Shaping a nanobody against a bacterial dehydratase

The starting design is a 114-residue nanobody that sits on a patch of helix, strand and loop on a bacterial 3-hydroxyacyl-[acyl-carrier-protein] dehydratase. All structures and binding effects here are computed, and none has been measured.

Target: MLVQKEDIINYIPQRPPMVMIDKVIVAEDKIMRTGLHIEPTNVFVENGRFMPPGLMENIAQTAAARVGFIAKQKNEPVPLGFIGAVKDLEIIQLPEAGTDIETEIHITHEVFNATVVHGRVFQNNILMAQCEMKIFVPTNKN

Starting nanobody: QVQLQESGGGLVQAGGSLRLSCAASGSLSISAYMGWYRQAPGKQREFVAISILEATSEAGSVKGRFTISRDNAKNTVYLQMNSLEPEDTAVYYCNVYQLGQDYWGQGTQVTVSA

The predicted pose of the binder on its target:
Amino acid sequence: MLVQKEDIINYIPQRPPMVMIDKVIVAEDKIMRTGLHIEPTNVFVENGRFMPPGLMENIAQTAAARVGFIAKQKNEPVPLGFIGAVKDLEIIQLPEAGTDIETEIHITHEVFNATVVHGRVFQNNILMAQCEMKIFVPTNKN
Amino acid sequence: QVQLQESGGGLVQAGGSLRLSCAASGSLSISAYMGWYRQAPGKQREFVAISILEATSEAGSVKGRFTISRDNAKNTVYLQMNSLEPEDTAVYYCNVYQLGQDYWGQGTQVTVSA
């Protein structure tokens, strides 16, 4: 476990109740893997299911954690980013509350202030959702 | 803050088609999630389709038969339902998620007869 629940806020800019990852399992140059235990009280849980906005936020925060690792290596603050585009979206099933999900992103393209990832969310090794996501981190260039 | 008005439900024979509409009023973000859910008698509400930015996805059980689309000028989301079967009988709910807030419509009944 590279980052545990108590320390996750040091690697992403989001804060409760909008934290949608709670551990970092793998952090490599082109691959990040995170985990989340879905509490029944999570803001994206409806009727015991983790809703699509939560799945999207979970993928985005997995990408944010990679940026957080890089920022921490440079002794810089963790930057704020945003989702600029989504492609090839598949919501296959909604994970159940009270279970764990694991999310893996692969960096497919990276330019100055934008990163394109392919993200996949799993519950018990069953694919729940996937998409391509383009994430921008604003720079001093505007 | 956001109010939702569903329309387009009704009674249809199996194999038929319906188009549901959901008009959103109030302040709607361009990055809002808009979607459709359904609840059959005696069952939990289940995901049907979602639209976010330029992307859409339909649940596996309706993929190929149902299509979500969105008219941003009218703040309206649609669900085109083709090849309807009795198992599609349910109350269909429109949902908007934005800025930490969920909004739900009152639902529209779809009944598919054999």

Numbering runs sequentially along each chain, without an antibody scheme. The binder's Y33, Y37, F47, I50, Y97 and W104 cover a largely hydrophobic surface around target M51, P52, P53 and M56. CDR2 residues L53, A55 and S57 follow the target from A85 to I91, with S57 hydrogen-bonding to the I91 backbone. Binder R45 and K63 form salt bridges with target E46 and E90, respectively.

Each mutant carries swaps in the nanobody and is compared with the parent sequence, the best design so far.

Before Y33F goes on the order sheet, does it hurt binding?

Prediction: Yes, binding suffers, so tyrosine stays. Either ring at this CDR1 position rests on target P53 and M56. The swap removes only a hydroxyl, and the unchanged contacts do not explain the loss.

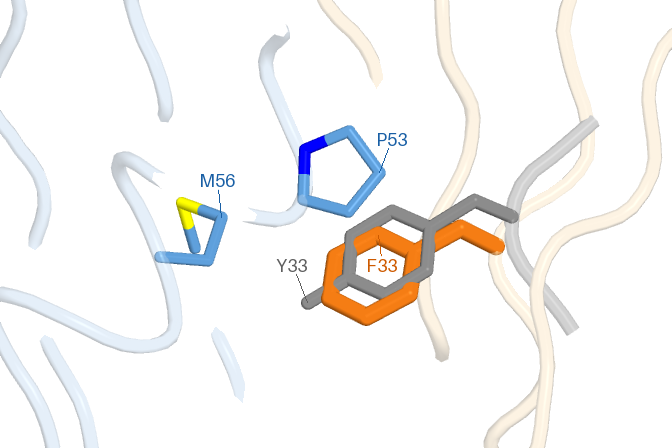
Y33F beside target P53 and M56, with the old side chain gray, the new one orange and target residues blue. Dashes in these pictures mark polar contacts in a single prediction; the text goes by what most predictions agree on, which may be fewer bonds.

Is Y97F+G100A an upgrade or a downgrade?

Prediction: An upgrade, and it becomes the parent sequence. In CDR3, F97 keeps the tyrosine's contacts with target F44 and P53, while A100 reaches target M18, where glycine had no steady partner. Both swaps add nonpolar character, which plausibly suits these neighbors, but neither can be credited alone.

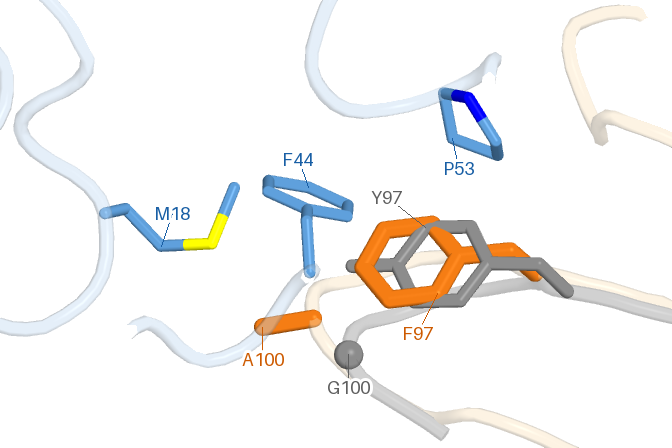
Y97F+G100A with target M18, F44 and P53.

Which way does L99N shift affinity?

Prediction: Neither way, and the swap is dropped. Neither leucine nor asparagine at this CDR3 position steadily touches the target. A new backbone hydrogen bond between binder R45 and target N47 brings no evident benefit.

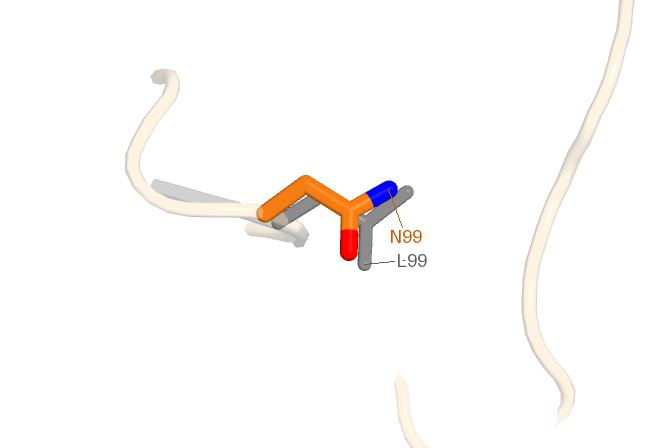
L99N, with no target residue close enough to draw.

Does D102S improve or worsen binding?

Prediction: It improves binding and is carried forward. The CDR3 aspartate holds a negative charge near target E46, whereas neutral serine only grazes that residue. Relief of repulsion is the likely reason, and binder W104 also settles against target E46 and M51.

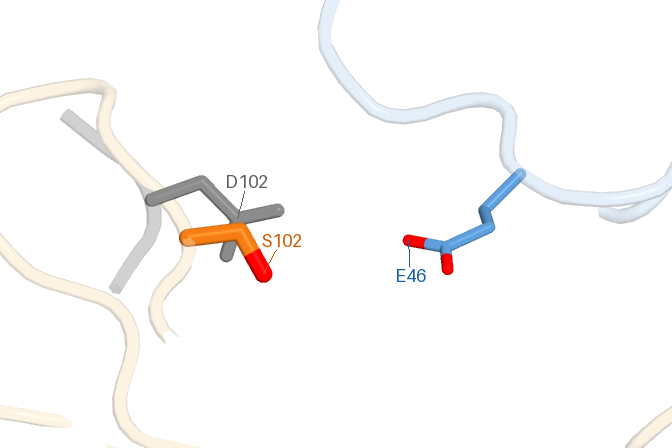
D102S beside target E46.

Would ordering S29L cost any affinity?

Prediction: No, it is essentially neutral, and the parent sequence stands. Neither residue at this CDR1 position makes lasting contact, so the added hydrophobic bulk appears to have nothing to bury against.

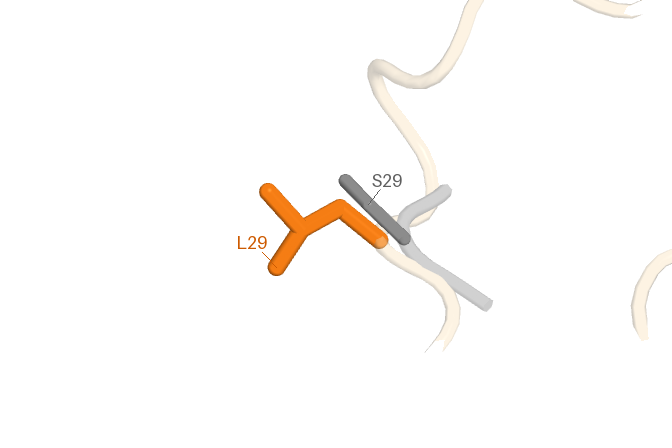
S29L, with no target residue within drawing range.

Is S57L a step up or a step down?

Prediction: A large step down, so serine stays. Leucine still meets target L89, E90 and I91, but the hydrogen bond to the I91 backbone disappears. Binder F47 loses target I91 and L94, and binder A55 loses target L89, suggesting that the bulkier side chain unseats its neighbors.

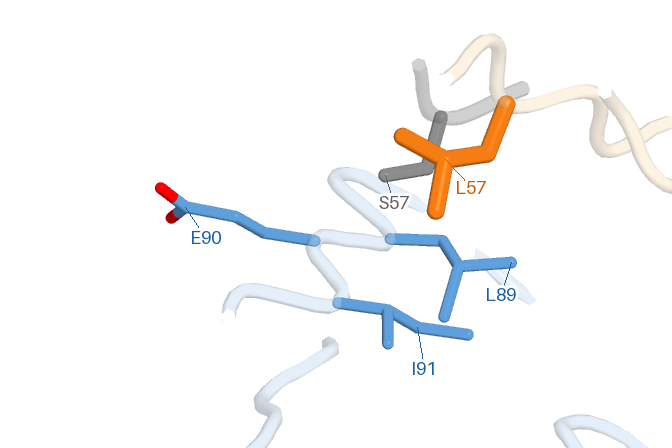
S57L against target L89, E90 and I91.

In which direction does Y33F+S57V move affinity?

Prediction: Sharply downward, and both swaps are discarded. F33 retains target P53 and M56, while V57 keeps target L89 and I91 but loses E90 and the backbone hydrogen bond. Y33F is already unfavorable alone, so valine's share is uncertain.

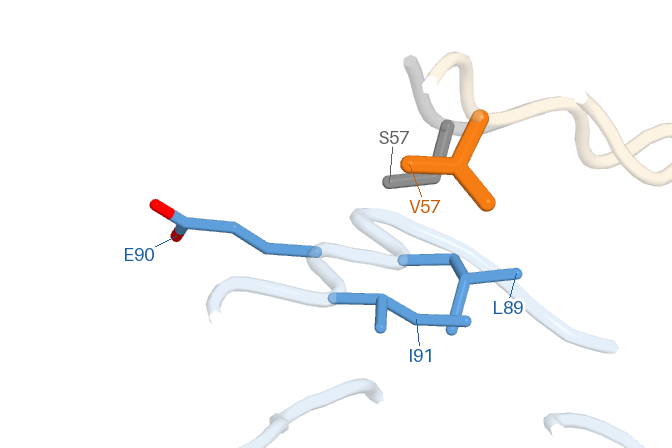
S57V with target L89, E90 and I91.

Can you tell whether Y33L+L53M helps or harms binding?

Prediction: It harms binding, and neither swap is kept. L33 trades target M56 for P52 while staying on P53. In CDR2, M53 adds target G84 to leucine's contacts with I83 and A85. Losing the tyrosine may outweigh that wider reach, though the effects are not separated.

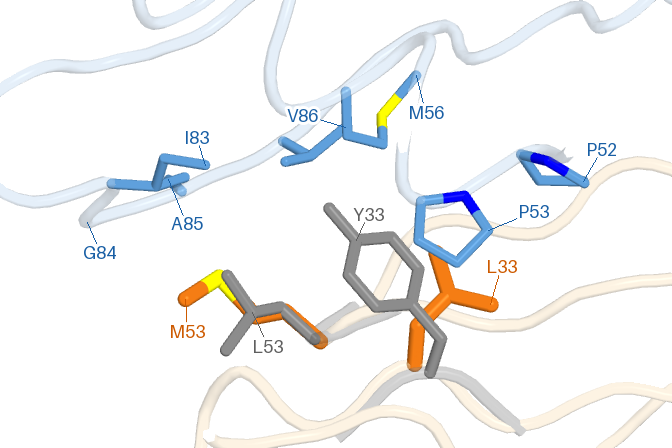
Y33L+L53M with target P52, P53, M56 and I83 through V86.

Before T56A is ordered, should we expect it to hurt?

Prediction: No, binding is about the same, and the parent sequence remains. Threonine and alanine both just brush target L89, so this CDR2 side chain probably contributes little.

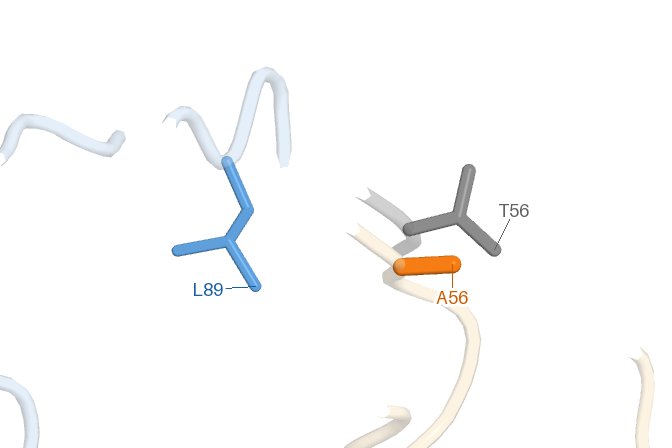
T56A near target L89.

Does A55W+E58W count as an upgrade or a downgrade?

Prediction: A severe downgrade, and it is set aside. Binder A55 nestles against target V86 and L89, but W55 meets A85 instead. Position 58 goes from skimming target I91 to skimming L89, and binder S57 loses its hydrogen bond. Together, the two large rings seem to push CDR2 out of place.

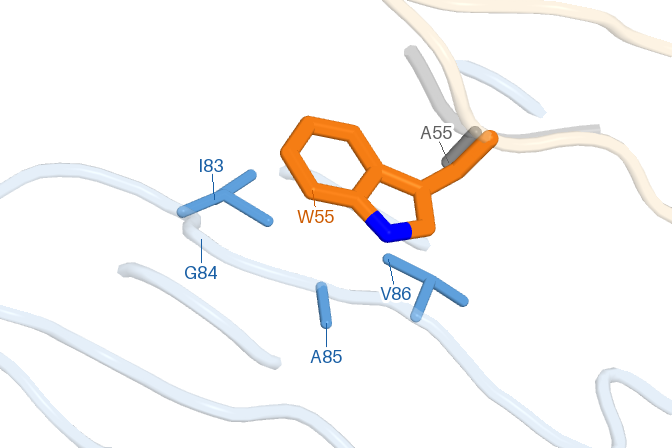
A55W with target I83 through V86, the old binder laid onto the new pose.

Where does L99G take affinity?

Prediction: Upward, giving a new parent sequence. Neither residue holds a target contact, but binder F97 gains target M18, binder L53 gains G84, and binder Y33 hydrogen-bonds to target E57. Since asparagine here was neutral, glycine's flexibility may be what helps CDR3 settle.

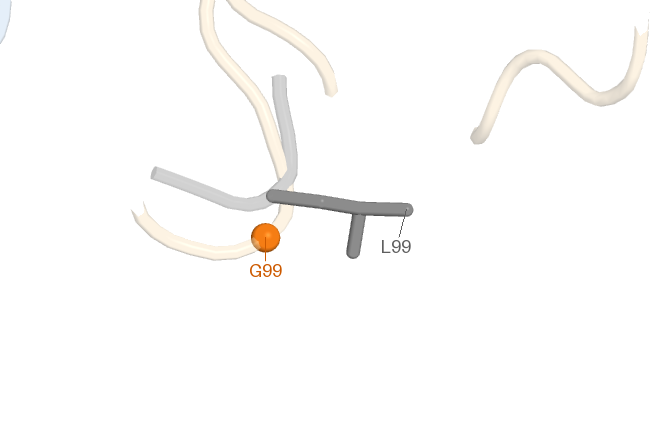
L99G, with no target residue near enough to show.

On this parent sequence, does S57L improve or worsen binding?

Prediction: It worsens binding greatly and is again rejected. Leucine touches target L89 and I91 but loses E90 and the backbone hydrogen bond. Binder F47 and A55 again slip off target I91 and L89, respectively, so the problem appears local.

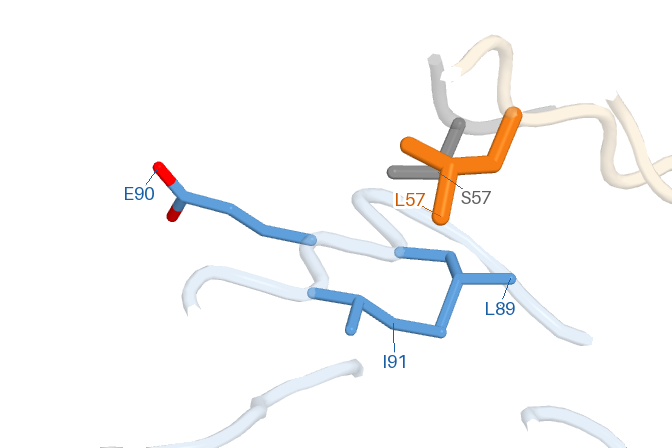
S57L beside target L89, E90 and I91.

If G99N+S102G goes on the order sheet, does binding suffer?

Prediction: No, it is roughly level, and the parent sequence is retained. Neither CDR3 position has a steady target partner before or after. Given the earlier gain from G99, the swaps might offset each other, but this mutant cannot show that.

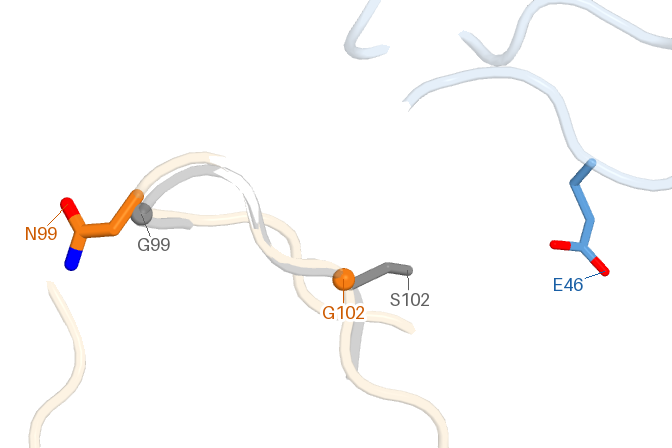
G99N+S102G with target E46.

Is I30G a trade up or a trade down?

Prediction: A trade up, and it joins the parent sequence. This CDR1 position has no stable contact either way. Binder Y33 gains target P52, binder F47 regains L94 and binder F97 reaches E46, although the salt bridge from binder R45 and the hydrogen bond from Y33 vanish. A more flexible loop may allow this reseating.

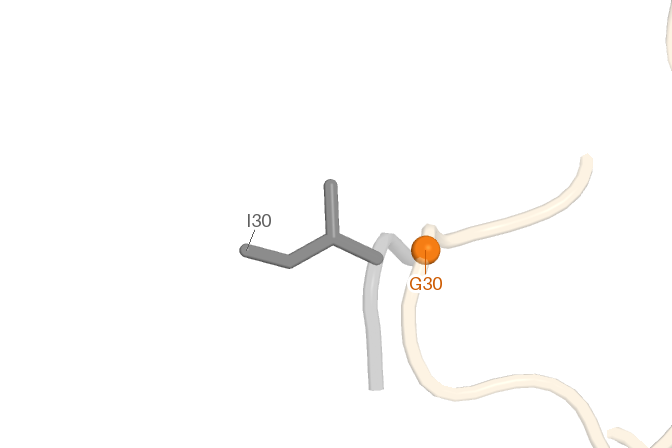
I30G, with no target residue close enough to appear.

What direction does affinity take with S57K?

Prediction: Steeply downward, so the swap is dropped. Lysine forms a salt bridge with target E90 and still touches L89, but gives up I91 and its backbone hydrogen bond. The charge pair apparently cannot replace that close fit.

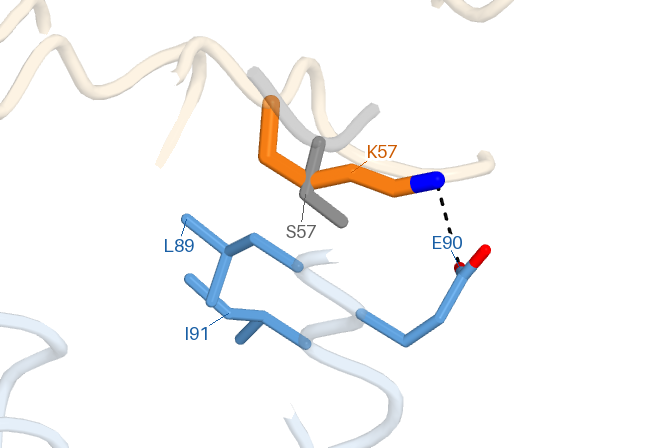
S57K with target L89, E90 and I91.

Can you tell me whether S57Y improves or worsens binding?

Prediction: It worsens binding, so serine remains. Tyrosine preserves the contacts with target L89, E90 and I91 and the backbone hydrogen bond, which may explain why it costs less than leucine or lysine. Its bulk may still disturb the fit, as binder Y33, F47 and F97 each lose a contact.

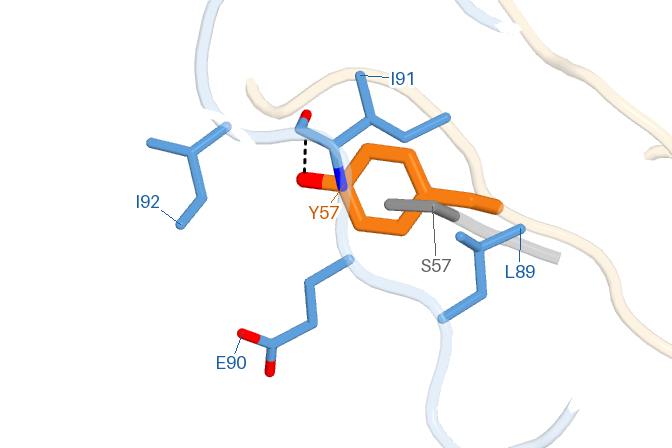
S57Y with target L89, E90, I91 and I92.

The best design overall carries I30G+Y97F+L99G+G100A+D102S. It is predicted to bind far better than the start, with a confidently modelled interface.

Final nanobody: QVQLQESGGGLVQAGGSLRLSCAASGSLSGSAYMGWYRQAPGKQREFVAISILEATSEAGSVKGRFTISRDNAKNTVYLQMNSLEPEDTAVYYCNVFQGAQSYWGQGTQVTVSA

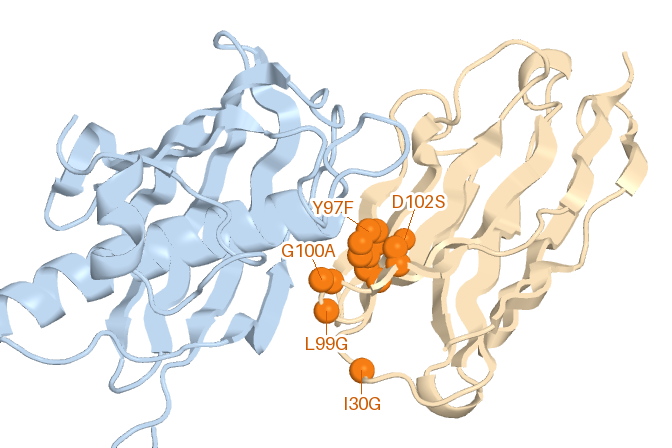
The final complex, with the target pale blue, the binder pale orange and side chains that differ from the start as orange spheres.

For this target, the predictions favor an aromatic and nonpolar cover over its central patch. Binder Y33, preferred to phenylalanine, lies on target P52, P53 and M56, and binder F97 lies on target F44, E46, M51 and P53. Binder Y37, F47, I50 and W104 complete the cover, though they were never varied.

Along target V86 to I91, the predictions favor small CDR2 residues: A55 and above all S57, with its hydrogen bond to the target backbone. Near target E46 they favor a neutral residue such as binder S102, which hydrogen-bonds to it in the final model. Binder A100 supplies a small nonpolar contact with target V43, and glycine suits binder positions 30 and 99, outside the contact surface. The things to avoid are negative charge beside target E46, added bulk at binder position 57 or at 55 and 58 together, and loss of the binder's tyrosine at 33.